# Side-chain swaps in a nanobody against a late promoter transcription accessory protein

The target was a late promoter transcription accessory protein from Caudoviricetes: MILKQLVEISSTLQCSLFEAASIYCEEHDLEQEAFVQILDKHVLDQIRNSAVQDRKVRKCIQEPTATLF

The starting binder was a nanobody (VHH): AVQLQASGGGFVQPGGSLRLSCAASGFLAGGGYMNWFRQAPGKEREFVSEIRIRKGTTYYADSVKGRFTISRDNSKNTVYLQMNSLRAEDTATYYCAKIFRGRGSDSAYIYWGQGTQVTVSS

The predicted pose of the binder on its target:
């Protein structure tokens, strides 16, 4: 059920699943290490993938778009 | 989205009391931090008080400590600001805000309510 809560946070605040996990930890007084221990592997992988996508988007925005197509 | 409705403002004499309310609705109404801010004409909006909804931890600006008390009723998703010993300098529009912060993050997500006027005058 943690994934469902993370998705609800993500959709309501319009934030990534990674940011939703950070907010969840603040709400529940969870350190990141403790949070990782209570997650199913599939959920943890989804959060990690979200963090990678966030960094890819930021890199593209920071670089000039010299070629448009 | 989270929606906030502030109420309870009015006119009061110096030394008097008022109780403000902020009701939250929508998804996540039962979480985050509820804040009160105020803004007098020609001044910047300033922090007044904060309550952490799930834990109940409170914080106050120095200018209101001992006079104002923030509290919650989680069954109604409502936060109250009890304002005692009111002074002319407390005259302002009071705003509630709901804030979500990530642990170890610089990011904050803020929802503002409409203001309610408090006027302290003889």
């Amino acid at each position: 059920m943690i994934l469902k809560q993370l998705v609800e946070i993500s959709s309501t605040l319009q934030c990534s699943l990674f940011e939703a996990a950070s907010i969840y930890c603040e709400e529940h007084d969870l350190e990141q290490e403790a949070f990782v221990q209570i997650l199913d592997k599939h959920v943890l992988d989804q959060i990690r993938n979200s963090a990678v996508q966030d960094r890819k988007v930021r890199k593209c925005i920071q670089e000039p778009t010299a070629t448009l197509f | 989205a989270v929606q906030l409705q502030a109420s309870g403002g009015g006119f009061v004499q110096p030394g008097g009391s008022l109780r403000l309310s902020c009701a939250a609705s929508g998804f996540l109404a039962g979480g985050g931090y509820m804040n009160w801010f105020r803004q007098a004409p020609g001044k910047e909006r300033e922090f007044v008080s904060e309550i952490r909804i799930r834990k109940g931890t409170t914080y106050y600006a120095d200018s209101v400590k001992g006079r104002f008390t923030i509290s919650r009723d989680n069954s109604k998703n409502t936060v109250y600001l009890q304002m005692n010993s009111l002074r002319a300098e407390d005259t302002a529009t009071y705003y509630c805000a709901k804030i979500f912060r990530g642990r170890g993050s610089d990011s904050a997500y803020i929802y503002w309510g409409q203001g309610t006027q408090v006027t302290v005058s003889s």

Residues are numbered sequentially along each chain, not by an antibody scheme. Every structure and binding outcome was computed, and nothing was measured.

The largely helical target site combined a hydrophobic patch around L13 and I23 with the acidic residues E19, E26, E27, D29 and E31. Binder L28, F100, Y109 and Y111 initially covered the patch, while Y33 in CDR1, R52, R54 and K55 in CDR2, and R103 in CDR3 faced the acidic stretch. Each mutant was made from and compared with the working design, the best obtained up to that point.

## 1. R52Y and R103Y

Together, R52Y and R103Y were predicted to diminish binding. Binder R52 had formed a salt bridge with target D29, and R103 with target E26, D29 and E31. The mutant could not be placed reliably, plausibly because neutral tyrosines could not replace those charge pairs.

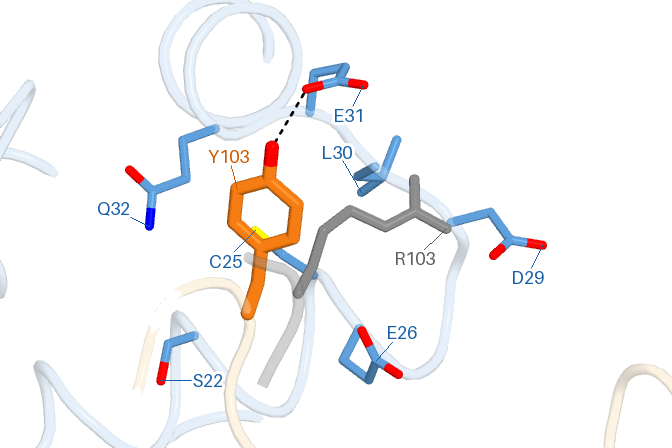
R103Y is shown near target S22, E26, D29 and E31, with the old side chain gray, the new one orange and target residues blue. Throughout, dashed lines are the polar contacts of just the one model drawn; a bond that most other predictions lack is treated as absent in the text.

## 2. F100Y

The F100Y swap was predicted to be harmless, but offered no gain and was not kept. Phenylalanine had rested against target L13 and I23, whereas tyrosine met only L13, and binder K55 gained packing against target D29. The patch appeared to accept either aromatic ring.

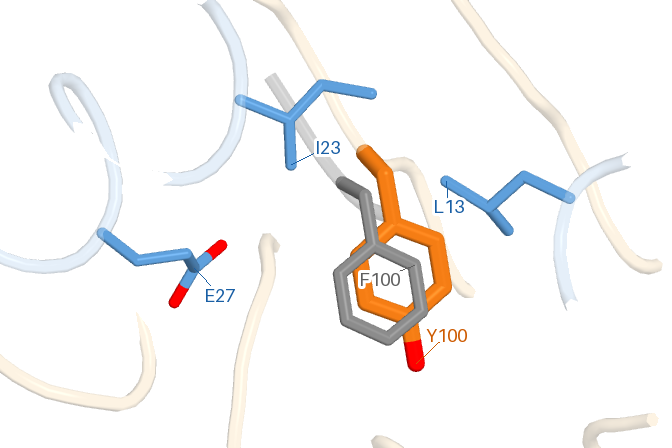
F100Y is shown beside target L13, I23 and E27.

## 3. R52K, R54H and R101Y

The mutant carrying R52K, R54H and R101Y was a poorer predicted binder. Binder R52 and R54 had paired with target D29 and E27, respectively, while R101 only grazed the site. No dependable binding arrangement emerged. Lysine's shorter reach and histidine's usual lack of charge may have suited the acidic surface less well.

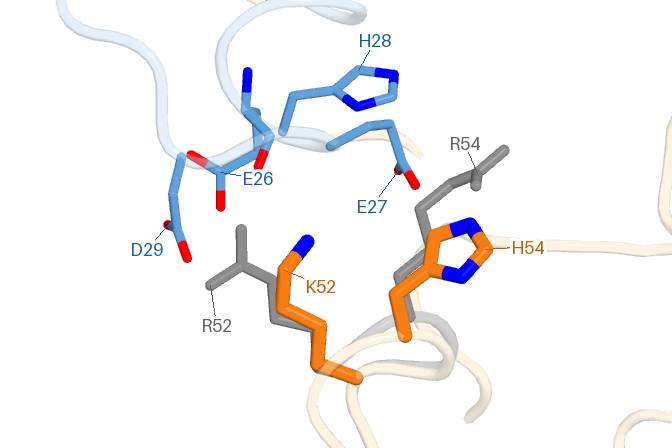
R54H and R52K are shown near target E26, E27, H28 and D29, with the mutant laid onto the earlier pose.

## 4. G31L, F100Y and G102L

Combining G31L, F100Y and G102L was predicted to boost binding, and this mutant became the working design. Where the glycines had scarcely reached the target, binder L31 now lay against target E27, and L102 against target E19, S22 and I23. Binder Y100 retained the ring's contacts with target L13 and I23.

The nanobody also shifted. Its R101 settled against target E26, its Y109 exchanged packing on target L13 and I23 for E19, and its R103 lost a backbone hydrogen bond to target S22. The leucines probably helped by filling vacant space, since F100Y alone had made little difference, but neither was isolated.

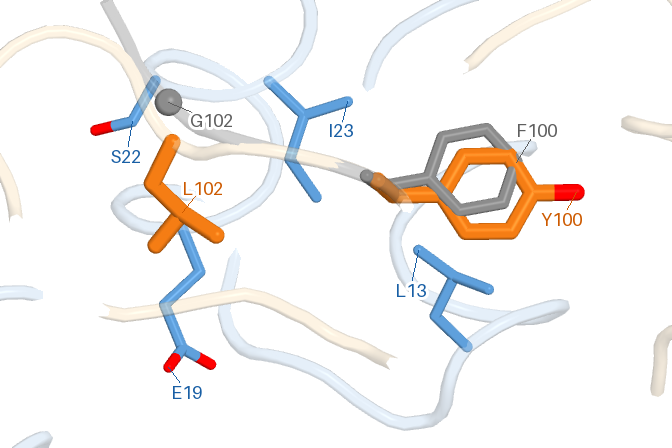
G102L and F100Y are shown with target L13, E19, S22 and I23, with the old binder laid onto the new pose.

## 5. R101A, R103S and I110A

With R101A, R103S and I110A, predicted binding was far weaker. Both binder arginines had leaned on target E26, and R103 had supplied salt bridges, whereas I110 had been marginal to the interface. The resulting complex was too uncertain to interpret, although losing positive charge beside an acidic surface was a likely cause.

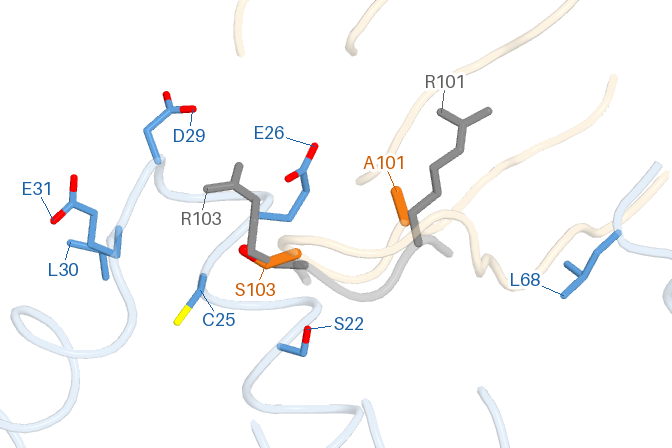
R103S and R101A are shown near target S22, E26, D29 and E31.

## 6. L102G, R103I and Y109F

The modelled interface deteriorated sharply with L102G, R103I and Y109F. These swaps removed the leucine covering target S22 and I23, the charge facing target E26, D29 and E31, and the hydroxyl available to bond with target E19. The mutant had no convincing position on the target, and any of these losses could have contributed.

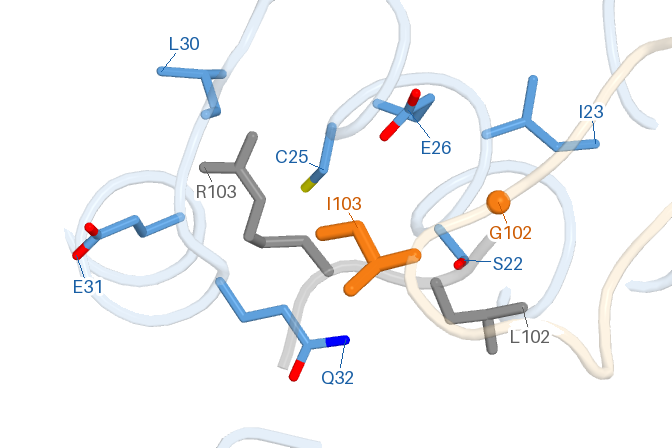
R103I and L102G are shown near target S22, I23, E26 and E31.

## 7. I110T

I110T alone produced a far better predicted binder and was carried forward. The isoleucine had only brushed target C60, Q62 and L68, outside the main site, and threonine made no persistent target contact. The binder's pose shifted with this smaller, more polar side chain, but the direct contacts did not explain the gain.

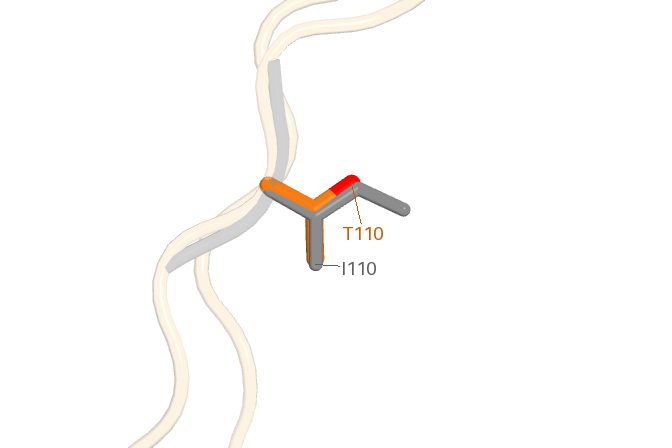
I110T is shown with the old binder laid onto the new pose and no target residue close enough to draw.

## 8. R103W

R103W was predicted to be very harmful. Tryptophan preserved hydrogen bonds to the backbone of target S22 and L30 and packed broadly, even reaching target Q32, but the salt bridges to target E26, D29 and E31 disappeared. A large contact surface apparently could not compensate for the missing charge.

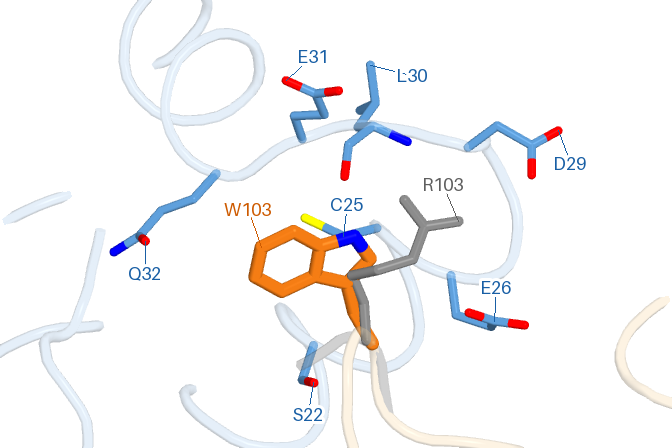
R103W is shown among target S22, E26, D29, L30, E31 and Q32.

## 9. Y100L and R103P

Y100L with R103P made a much poorer predicted binder. The binder gave up both the ring over target L13 and I23 and the arginine's salt bridges, and its placement became uncertain. Proline also restricts the backbone and lacks an amide hydrogen, so it may have disrupted main-chain pairing with target S22.

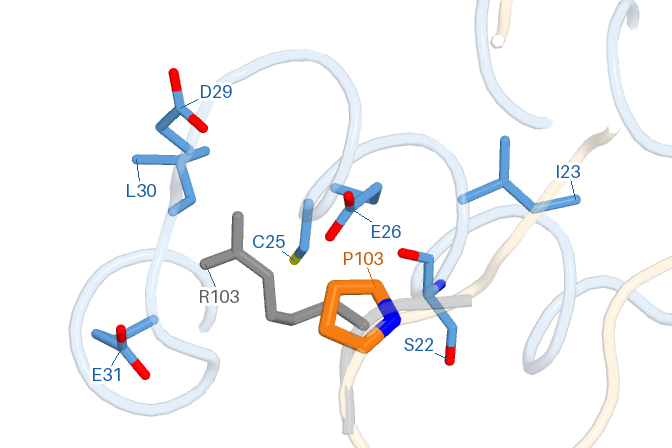
R103P is shown near target S22, E26, D29 and E31, with the mutant laid onto the earlier pose.

## 10. L28F, R54Y and R103G

Predicted binding was much weaker after L28F, R54Y and R103G. Binder L28 had nestled against target I9, T12 and L13, but phenylalanine found no lasting contact, although binder L31 now reached I9. At binder position 54, a hydrogen bond to the target E27 backbone gave way to packing on target H28. Binder G103 kept only the main-chain bond to target S22. With losses in every CDR, no single swap could be blamed.

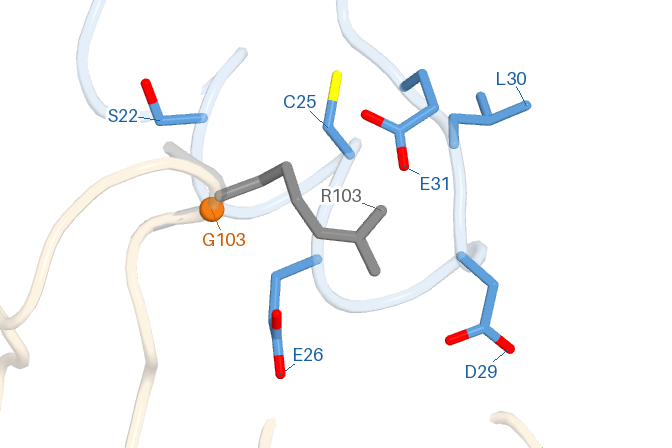
R103G is shown beside target S22, E26, D29 and E31.

## 11. R103A

On its own, R103A was predicted to diminish binding. Alanine maintained the main-chain bond to target S22 and packing on C25 and E26, but lost the salt bridges and the hydrogen bond to target L30. This again suggested that arginine's charged tip mattered. The penalty was milder than with tryptophan, perhaps because alanine put less uncharged bulk among the carboxylates.

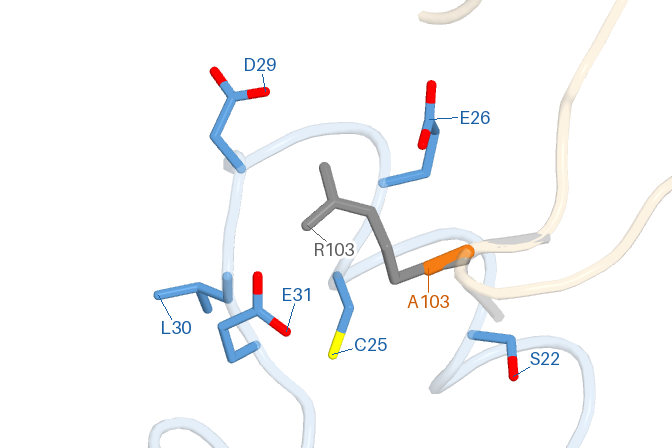
R103A is shown beside target S22, C25, E26 and L30.

## 12. Y100F

Reversing an earlier swap with Y100F left predicted binding about the same, and the working design kept tyrosine. Both rings sat against target L13 and I23, implying that the hydroxyl contributed little.

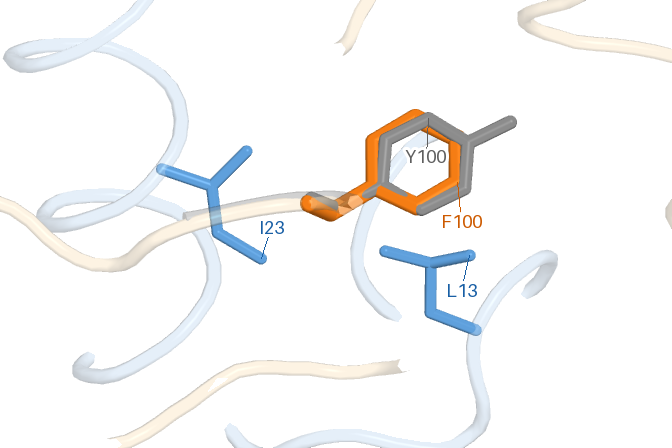
Y100F is shown with target L13 and I23.

## 13. R54H and L102T

R54H and L102T caused the modelled interface to deteriorate greatly. Histidine preserved the hydrogen bond to the target E27 backbone, and threonine still touched target S22 and I23, but no longer E19. Binder Y100 lost contact with target I23, and binder R101 with target E26. New contacts from binder R103 to target S22 and binder Y109 to target I23 did not compensate. The shorter residue at 102 may have unsettled CDR3, though histidine could also have contributed.

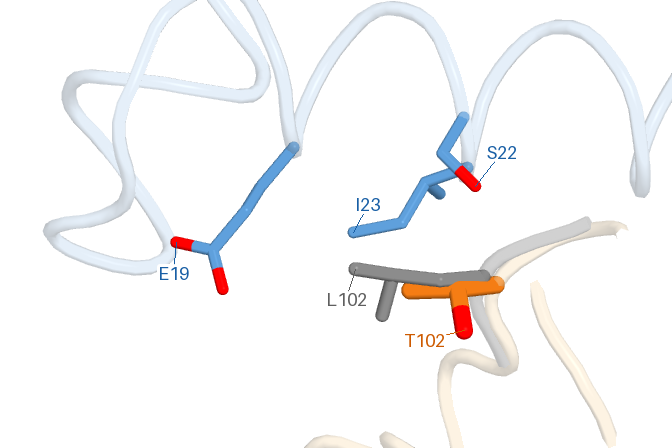
L102T is shown with target E19, S22 and I23.

## 14. Y33R

Y33R was predicted to be harmless but no better, and it was not retained. Tyrosine's hydrogen bond and packing with target E26 became a salt bridge, while binder R54 and R103 gained packing on target H28 and L30, respectively. The new interactions seemed roughly to balance the old.

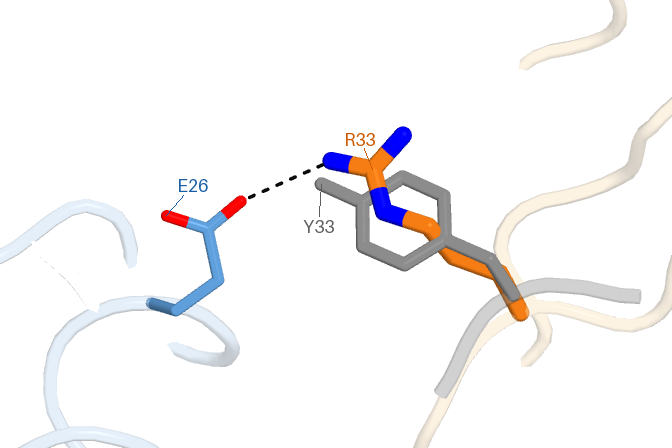
Y33R is shown beside target E26.

## 15. R101M and L102V

The pair R101M and L102V was predicted to diminish binding severely. Binder R101 had lain against target E26, and L102 had spanned target E19, S22 and I23. No trustworthy pose was obtained for the mutant. Methionine's lack of charge, valine's shorter reach, or both may have been responsible.

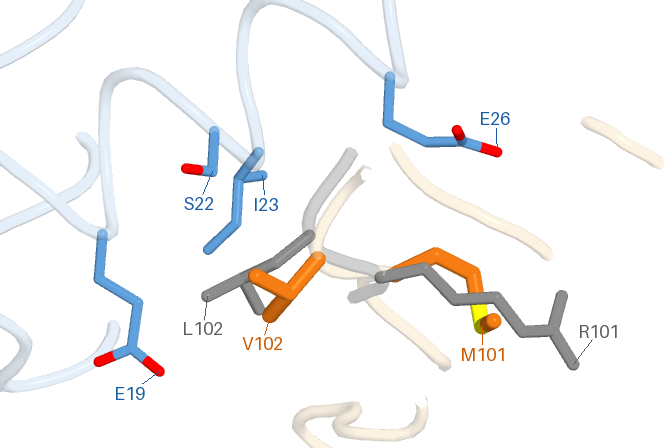
L102V and R101M are shown near target E19, S22, I23 and E26.

## 16. G32N, L102N and Y111L

G32N, L102N and Y111L together yielded a far poorer predicted binder. Binder position 32 lost its backbone hydrogen bond to target E27, position 102 traded its packing for a hydrogen bond to target S22, and position 111 left target L13. Binder L28 also withdrew from target T12 and L13, and binder R52 lost its bond to the target E26 backbone. Gains elsewhere, including a salt bridge from binder K98 to target E27, apparently could not offset the reduced hydrophobic cover.

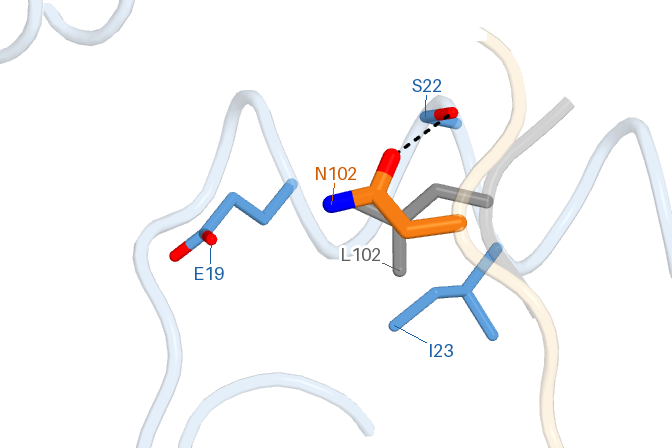
L102N is shown with target E19, S22 and I23.

## 17. K55N and Y109K

Predicted binding was essentially unchanged by K55N and Y109K, and neither was kept. Binder position 55 lost its salt bridge to target D29, but binder R54 took up that pairing. At position 109, a salt bridge to target E19 replaced tyrosine's hydrogen bond to E19 and its packing on target C15 and E19. The acidic surface seemed to tolerate this redistribution of charge.

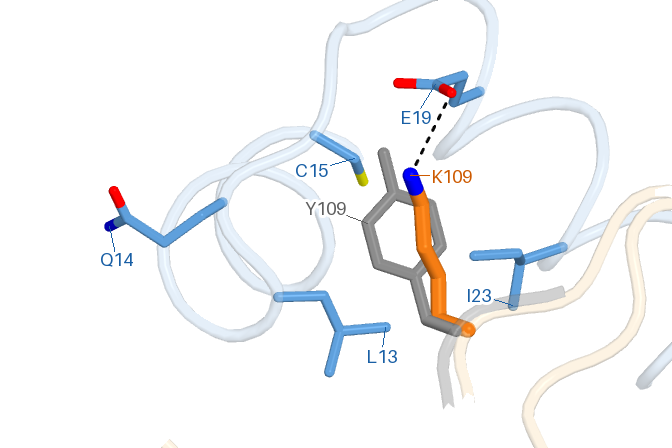
Y109K is shown near target L13, C15, E19 and I23.

## 18. F27D and Y33R

The modelled interface improved with F27D and Y33R, and both entered the working design. Binder F27 had rested on target T12, which aspartate only skimmed, and R33 again replaced tyrosine's contacts with a salt bridge to target E26. Binder L28, L31 and R54 gained packing on target E8, I9 and H28, respectively, while binder R103 lost its salt bridge to target D29. Because Y33R alone had been neutral, the gain appeared to require F27D, by itself or in concert with R33. Removing the ring may have let CDR1 settle closer.

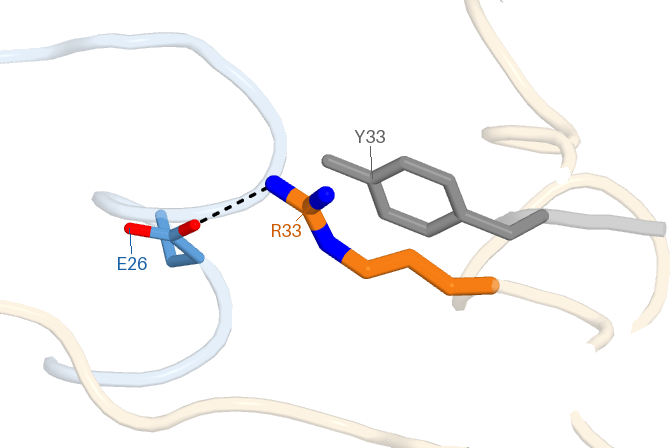
Y33R is shown with target E26.

## The final design and what the target favors

The best design carried F27D, G31L, Y33R, F100Y, G102L and I110T, and was a far better predicted binder than the start, with a confidently modelled interface: AVQLQASGGGFVQPGGSLRLSCAASGDLAGLGRMNWFRQAPGKEREFVSEIRIRKGTTYYADSVKGRFTISRDNSKNTVYLQMNSLRAEDTATYYCAKIYRLRGSDSAYTYWGQGTQVTVSS

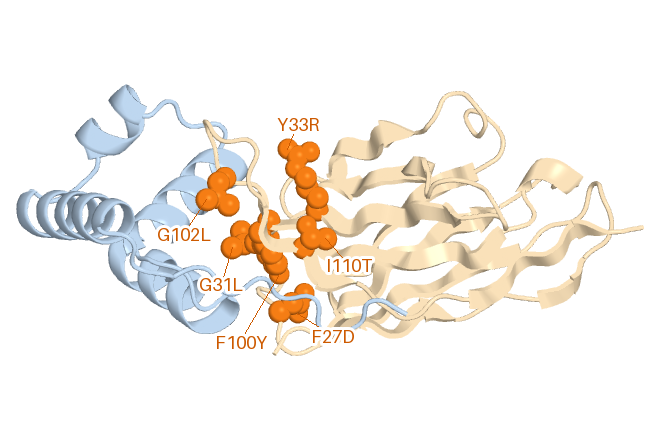
The whole final complex is shown with the target pale blue, the binder pale orange and side chains differing from the start as orange spheres.

Against the target's acidic stretch from E26 to E31, the predictions favored long, positively charged side chains. Binder R103 was the clearest case, since every mutant that replaced it fared worse, including the single swaps to alanine and tryptophan. Keeping binder R52, R54 and R101 was also favored, although these were changed only in combinations. Binder position 33 accepted tyrosine or arginine, and K55N with Y109K was tolerated.

Over target I9, T12, L13 and I23, the predictions favored hydrophobic cover, supplied by binder leucines at 28, 31 and 102, either phenylalanine or tyrosine at 100, and tyrosine at 111. Smaller or more polar residues at 102 always accompanied large predicted losses, though never as isolated swaps. At the margins, threonine at binder 110 and aspartate at 27, alongside R33, were preferred to larger hydrophobic residues despite making little contact. On these predictions, a design should avoid removing charge at 103, substituting aromatic bulk for it, or thinning the packing over the hydrophobic patch.